Target, preprotein translocase subunit SecB from Eubacteriales: MDNIESVLVLKKLVFDNISFNRIDFKSDKDITFNFEIQYGKNKSVENENSDAYRVTLKSTGCKEGEYTISISISGFFSFKIDEEIPEEVKEALISKNAVTILMPYLRSQISLLTAQPGVDSVVLPPLNINKLLEEQ

Starting minibinder: GRRYRVRVLKSNINATALAIAINGDLWALVGGRPSLQLIISPPEEDEDGNLVYRIRIVIRNKDTGEEEEIEIEVIVEDDQ

Predicted structure:
Amino acid sequence: MDNIESVLVLKKLVFDNISFNRIDFKSDKDITFNFEIQYGKNKSVENENSDAYRVTLKSTGCKEGEYTISISISGFFSFKIDEEIPEEVKEALISKNAVTILMPYLRSQISLLTAQPGVDSVVLPPLNINKLLEEQ
Amino acid sequence: GRRYRVRVLKSNINATALAIAINGDLWALVGGRPSLQLIISPPEEDEDGNLVYRIRIVIRNKDTGEEEEIEIEVIVEDDQ
Repeated sequence: MDNIESVLVLKKLVFDNISFNRIDFKSDKDITFNFEIQYGKNKSVENENSDAYRVTLKSTGCKEGEYTISISISGFFSFKIDEEIPEEVKEALISKNAVTILMPYLRSQISLLTAQPGVDSVVLPPLNINKLLEEQ
Repeated sequence: GRRYRVRVLKSNINATALAIAINGDLWALVGGRPSLQLIISPPEEDEDGNLVYRIRIVIRNKDTGEEEEIEIEVIVEDDQ
């Protein structure tokens, strides 16, 4: 109840795409990353009473004139307790909790791609934005 | 937009790329199918020699068009 992550099970995780393209060797421009999520539901082939969810987290990154990054990661999820969870609650759990589970993997790959020679690493602390928002 | 200023010591920063305060709670702020844009400006030095990063986070609800913008100034202070 208080720990929503205990009901959502990650069964499989794959990177769908990892790419880095260099355009030129320097710029003093902003670094921009866009993140978006896609998810879908299918019936399990082996168990018609259970659903399988694929959650895909995509990121495109850009430092204008210097490089682009494209990463897509998919997680395959199921619920431990299917009968007690209304469909709209499942969608809310996925939109919040699956991202929380997948984001660290995506973040690690962005870190690796930006740690290579000839790319300026962005070194920032882990920040809890929600905690900052609560203090307002 | 909302604005925040955060001070951190240089010794407390690991070599992790990006401000990765993006978590499920932040993602849920606007509901629906959000998209998130993270913009990190090149660091600048302040008068005291601290590195200052400006970070903008724009969260959009793709279904309603509602937007939330958060600005964070991260001041990295030298331990010495």

All structures and effects on binding described here were computational predictions, not measurements.

## Candidate 1

With I22R+V30L+G32P, predicted binding improved relative to the starting design. Binder loop positions 30 and 32 had made no steady contact. In a shifted pose, Leu30 packed against target Phe35, Glu36 and Leu57, and Pro32 against target Ser95. Helix position 22 exchanged target Phe35 and Met103 for Lys96. The added loop packing may have helped, although no change was isolated. This design became the reference.

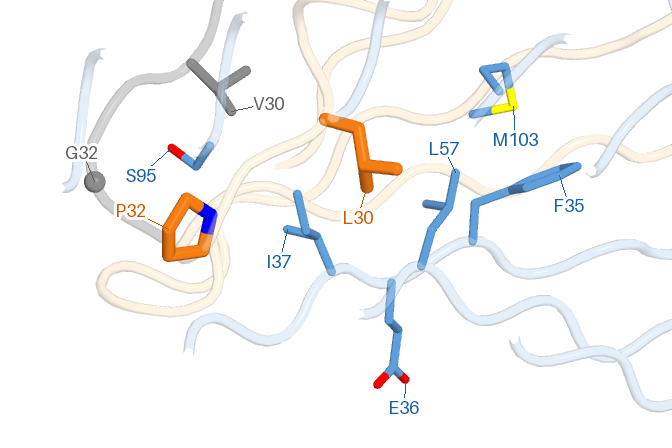
V30L and G32P (old side chains gray, new orange) near target Phe35, Glu36, Leu57 and Ser95 (blue), with the old binder superposed on the new pose. Only one of the repeated predictions is pictured each time, with dashes for its possible hydrogen bonds; the text counts only contacts that most of the models share.

## Candidate 2

G24A+D25A+L38I+I39T sent predicted binding sharply downward. The binder could not be placed reliably. In the reference, binder Gly24 and Leu38 had formed backbone hydrogen bonds with target Ile129 and Phe33, respectively. Losing glycine's flexibility or reshaping the leucine may have disturbed these attachments.

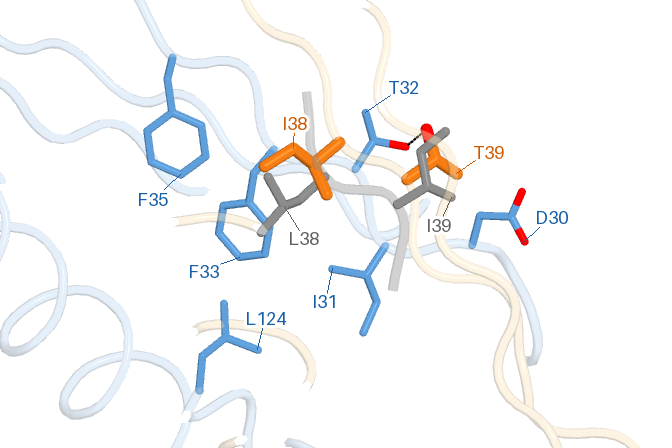
L38I and I39T near target Asp30, Phe33 and Phe35.

## Candidate 3

The A21L+I72L variant was predicted to bind more strongly than the reference. Binder Ala21 had only grazed target Ile129, whereas leucine reached from the helix to both Ile129 and Leu133. Binder strand position 72 loosened against target Leu127. Better coverage of the target's hydrophobic helix face was the likelier explanation, though the changes were not separated. Both were carried forward.

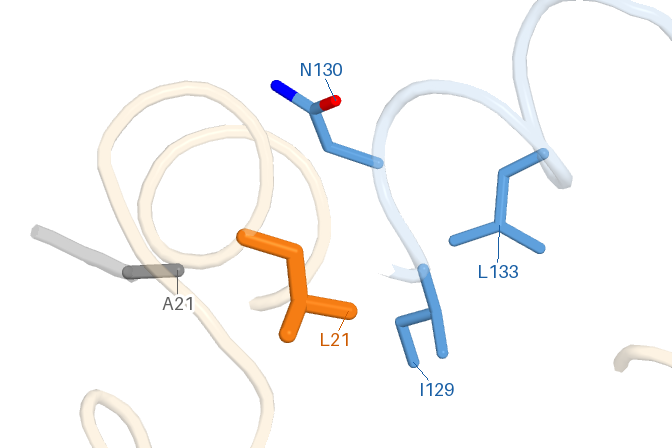
A21L beside target Ile129, Asn130 and Leu133.

## Candidate 4

If tested, L26F+S35I+L36P+Q37P was expected to fall far behind the reference. No dependable pose emerged. Binder Leu26 had bonded to the backbone of target Leu127, while strand residues Leu36 and Gln37 had hydrogen-bonded to target Phe35 and Asn34. Proline lacks an amide hydrogen, so consecutive prolines plausibly broke the strand pairing.

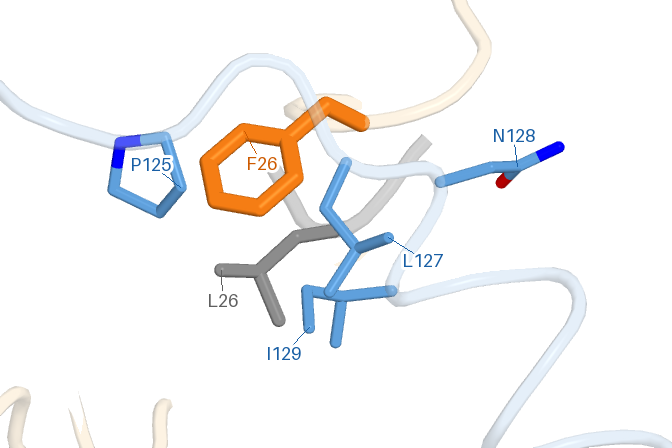
L26F near target Pro125, Leu127 and Ile129.

## Candidate 5

The computed verdict on R22Y+L38F+L72M was greatly reduced binding. The binder's placement was uncertain, leaving the new contacts unknown. Tyrosine could not reproduce the salt bridge from binder Arg22 to target Glu134, and phenylalanine may have fitted poorly where binder Leu38 had met target Phe35.

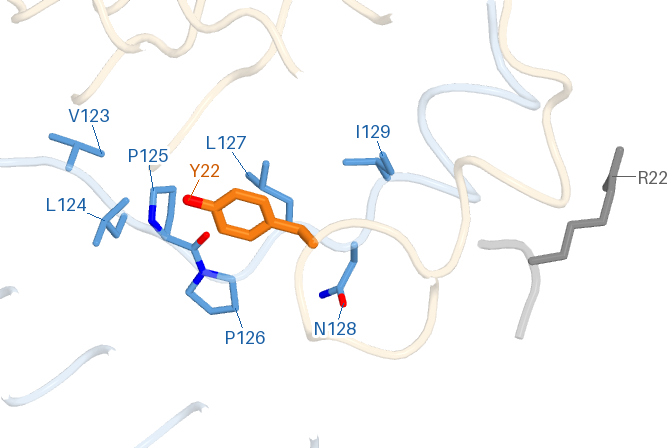
R22Y near target Val123 through Ile129, with the variant superposed on the earlier pose.

## Candidate 6

For L30A+I57L, the modelled effect on binding was a large decrease. Binder Leu30 had rested against target Phe35 and Ile37, but alanine held no steady contact. Binder strand residue Leu57 merely brushed target Ile129, and backbone bonds to target Leu127 and Ile37 disappeared. Shortening residue 30 probably deprived the loop of an anchor, although I57L may have contributed.

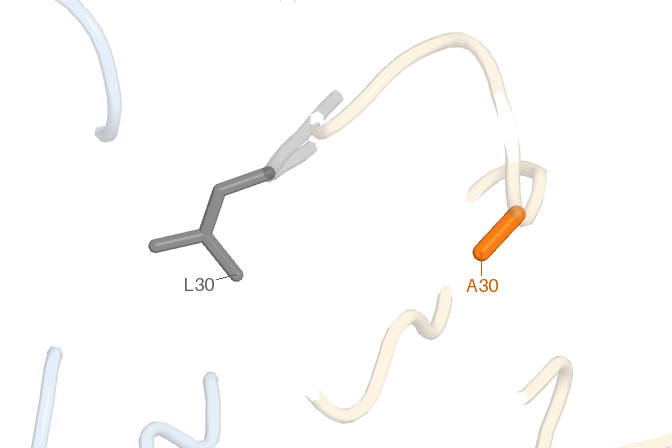
L30A, with the old binder superposed on the new pose and no target residue close enough to draw.

## Candidate 7

With Y4L+Y53L+I70W, predicted binding deteriorated greatly relative to the reference. Among these binder strand positions, 4 moved from target Val123 and Pro125 to Leu132, 53 lost Val123, and 70 gained Leu133. Binder Val8 lost target Leu132, Leu133 and Gln136, suggesting that the new contacts displaced existing packing.

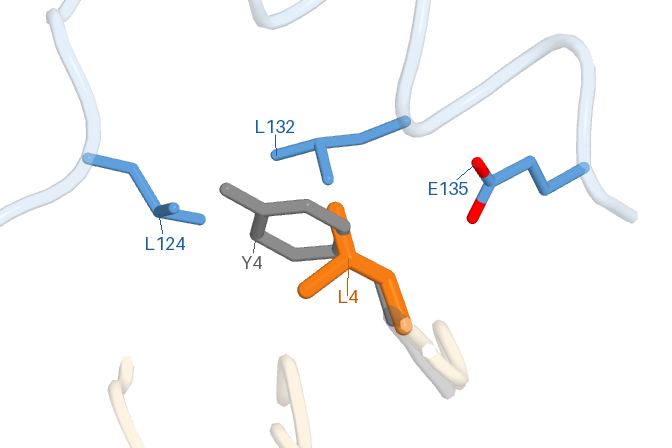
Y4L near target Leu124, Leu132 and Glu135, with the old binder superposed on the new pose.

## Candidate 8

For V8S+I13M+D25T+L38S, the predicted direction of binding was steeply downward. Serine at binder strand position 8 lost valine's packing with target Leu132, Leu133 and Gln136. Binder Ser38 kept the backbone bond to target Phe33 but traded Phe35 for Pro125. Binder loop positions 13 and 25 remained marginal at most. Small polar side chains probably left hydrophobic target surfaces poorly covered.

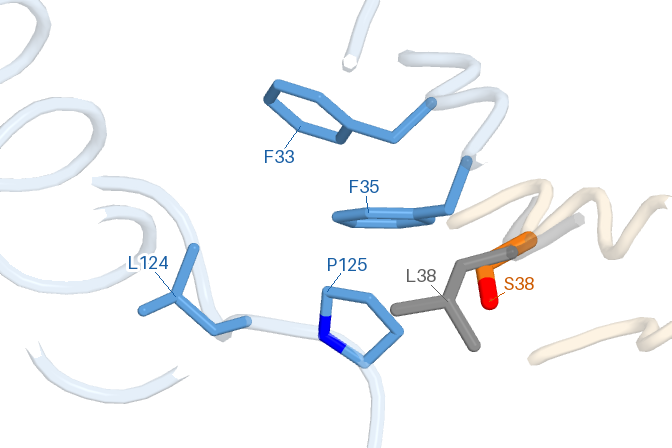
L38S near target Phe33, Phe35 and Pro125.

## Candidate 9

The W27I+L38Y variant was modelled as a much weaker binder than the reference. Binder loop residue Trp27 had spanned target Phe35, Met103 and Arg107; isoleucine held none of them, and the pose shifted. Binder Tyr38 preserved leucine's contacts and added target Leu124. Losing the broad indole ring was a plausible cause, but the tyrosine could not be excluded.

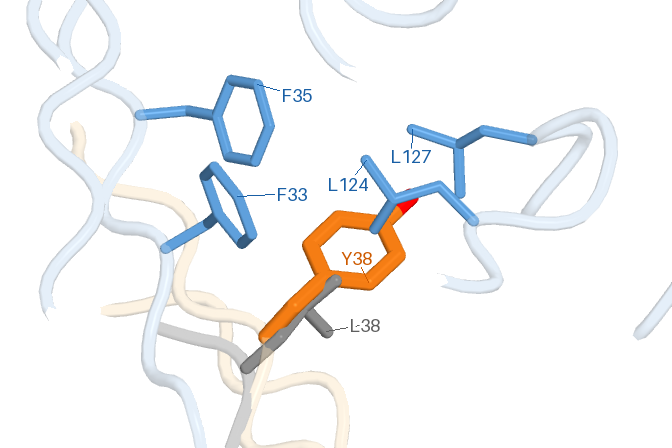
L38Y near target Phe33, Phe35 and Leu124.

## Candidate 10

If tested, N14S+I20R+N23D+I39T was expected to come out ahead of the reference. Binder loop position 14 and helix position 20 stayed off the target, helix residue Asp23 grazed target Lys96, and strand residue Thr39 met target Asp30 as isoleucine had. Binder Pro32 gained packing with target Glu91 and Ser95, while backbone bonds to target Asn130 and Ile37 were lost. These contacts did not clearly explain the gain. All four changes entered the reference.

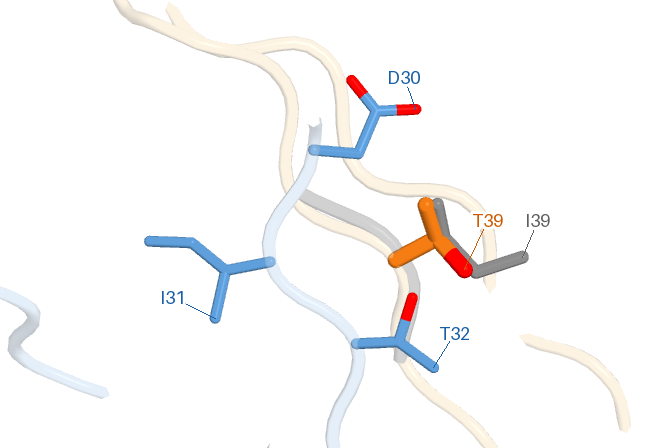
I39T beside target Asp30, Ile31 and Thr32.

## Candidate 11

The predicted verdict on R22I+L30Q+Y53V+K62E was much weaker binding. The salt bridges from binder Arg22 and loop residue Lys62 to target Glu134 and Glu36 vanished, and binder Gln30 lost leucine's packing. In the shifted pose, binder Ile22 and Val53 reached target Ile129 and Val123, respectively. These gains apparently could not offset the lost charge pairing and hydrophobic loop contact.

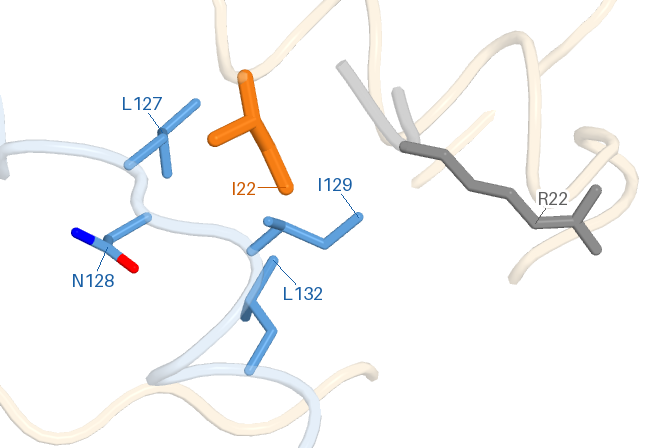
R22I near target Leu127, Ile129 and Leu132, with the old binder superposed on the new pose.

## Candidate 12

G31T+I70L produced a large decrease in computed binding. Binder loop residue Gly31 had skimmed target Ile37, whereas threonine lay against target Ser95. Binder position 70 lost target Ile129, and binder Leu30 lost target Ile37. Branched threonine may have restricted a loop conformation available to glycine, but its effect was not separated from that of I70L.

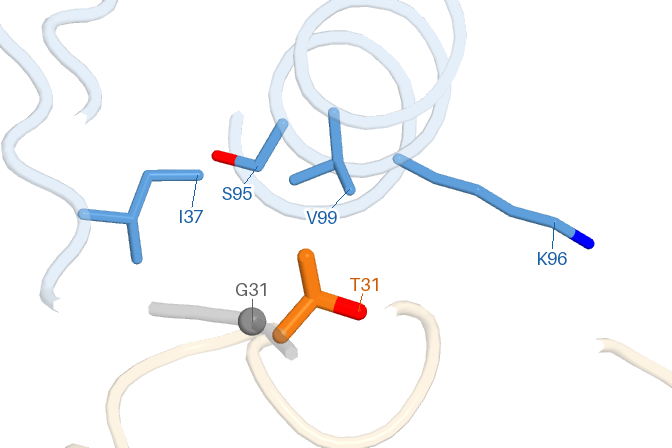
G31T near target Ile37, Ser95 and Val99.

## Candidate 13

With S11E+L21A+L30N+S35V, modelled binding fell far below that of the reference. The pose shifted, and binder Asn30 lost leucine's contacts with target Phe35 and Ile37. Binder Ala21 and Val35 only lightly touched target Ile129 and Glu36, where their predecessors had packed, and strand position 11 lost a faint contact with target Leu133. Removing both leucines probably stripped away useful hydrophobic packing.

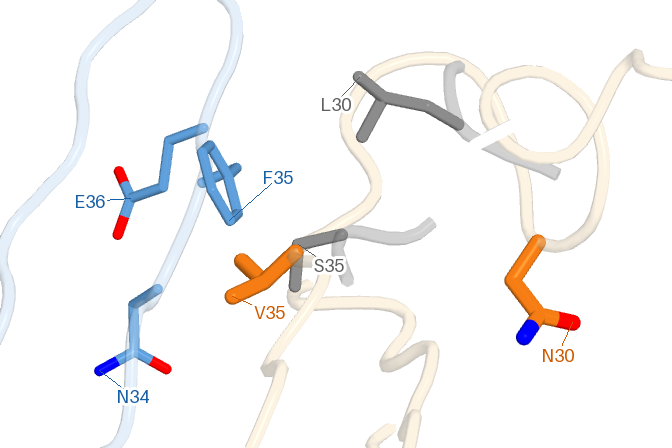
L30N and S35V near target Asn34, Phe35 and Glu36, with the old binder superposed on the new pose.

## Candidate 14

G31T+L38M moved predicted binding strongly downward. Binder Thr31 again met target Ser95, while neighbouring Pro32 lost target Glu91 and Ser95. Binder Met38 retained the backbone bond to target Phe33 but not the packing with Phe35. A distorted loop, a looser fit of the flexible methionine, or both could have been responsible.

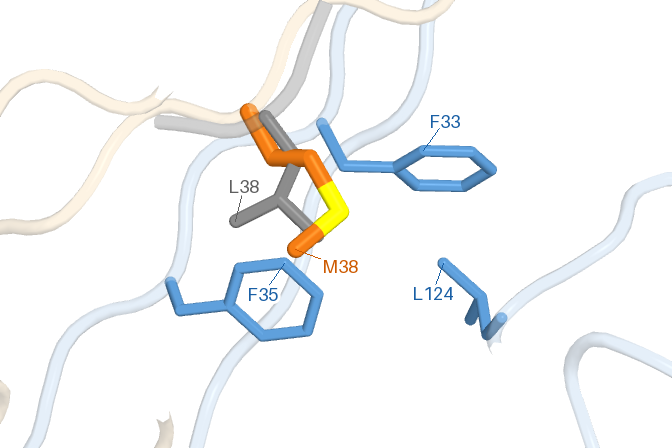
L38M near target Phe33, Phe35 and Leu124.

## Candidate 15

The W27K+L36F variant was predicted to be a weaker binder than the reference. The pose shifted, and binder position 27 left target Phe35, Met103, Arg107 and Leu124 for Tyr39 and Ser95. Binder Phe36 kept the backbone bond to target Phe35 and added packing against it. These new contacts may have cushioned the loss of tryptophan, since the decline was milder than with W27I+L38Y.

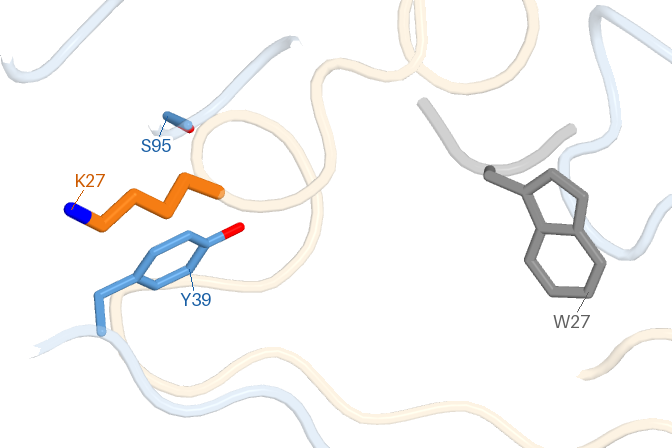
W27K near target Tyr39 and Ser95, with the old binder superposed on the new pose.

## Candidate 16

If tested, L38F+K62R was expected to trail the reference by a wide margin. Binder Phe38 retained leucine's contacts and added target Leu124. Binder Arg62 kept the salt bridge to target Glu36 but lost the hydrogen bond to the Ile37 backbone, and the salt bridge to target Glu134 also disappeared. The bulkier residues may have unsettled the fit, though the contacts did not fully explain so large a decline.

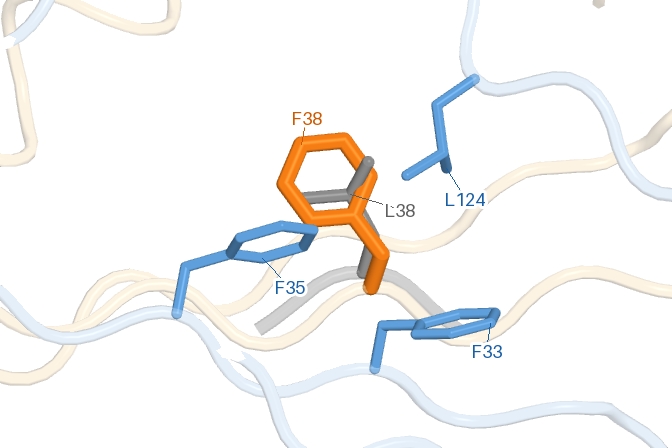
L38F near target Phe33, Phe35 and Leu124.

## Candidate 17

The modelled verdict on R2K+L18Y+L30F+P42K was sharply reduced binding. Binder Phe30 extended leucine's contacts to target Glu36, Leu57, Val99 and Met103. However, binder helix position 18 lost target Leu133, and loop position 42 exchanged packing with target Lys29 and Asp30 for a salt bridge to Asp28. Binder position 2 remained out of contact. The losses may have outweighed the gains, or the larger ring may itself have fitted poorly.

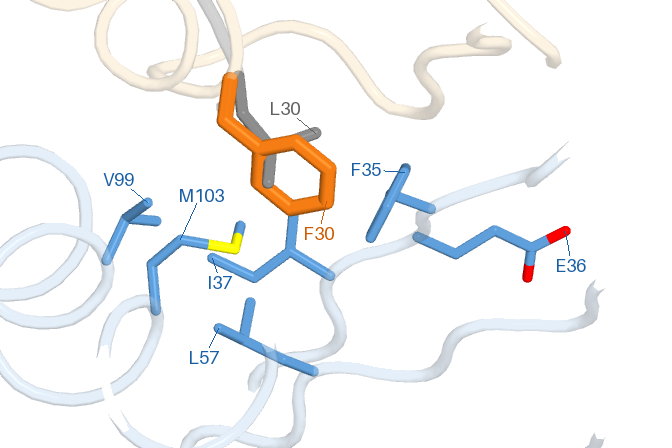
L30F among target Phe35, Ile37, Leu57, Val99 and Met103.

## Resulting design

The best design was candidate 10: GRRYRVRVLKSNISATALARLRDGDLWALLGPRPSLQLTISPPEEDEDGNLVYRIRIVIRNKDTGEEEEIELEVIVEDDQ

It carried N14S+I20R+A21L+I22R+N23D+V30L+G32P+I39T+I72L and was predicted to bind far better than the starting design, with a confidently modelled interface.

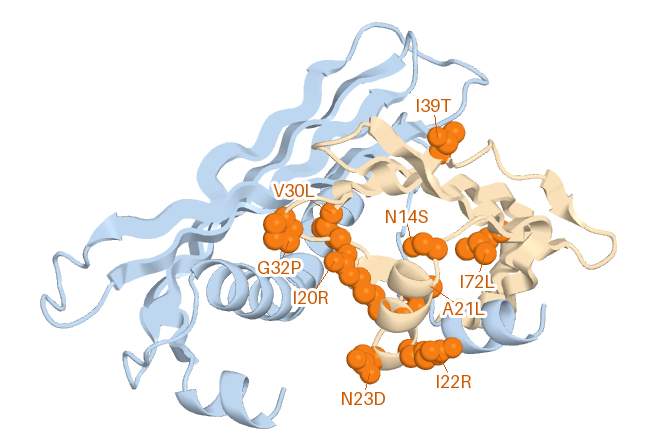
The final complex, with the target pale blue, the binder pale orange and side chains that differ from the start as orange spheres.

The predictions favored a binder strand paired through the backbones of Leu36, Leu38 and Ile40 with target Phe35, Phe33 and Ile31. They also favored a hydrophobic binder loop, with Leu26 against target Leu127, the broad Trp27 ring across target Phe35, Met103, Arg107 and Leu124, and Leu30 on target Phe35 and Ile37, followed by binder Gly31 and Pro32. Aliphatic side chains at binder positions 6, 8, 18, 21, 70 and 72 covered target Ile129, Leu132 and Leu133, while positively charged binder Arg22 and Lys62 complemented target Glu134 and Glu36.

Because changes always came in groups, preferences at individual positions remained inferences. The predictions disfavored binders that put prolines in the paired strand, placed small or polar residues at positions 8 or 30, removed the positive charge at 22 or 62, or replaced Trp27, Gly31 or Leu38, the last even with another hydrophobic residue.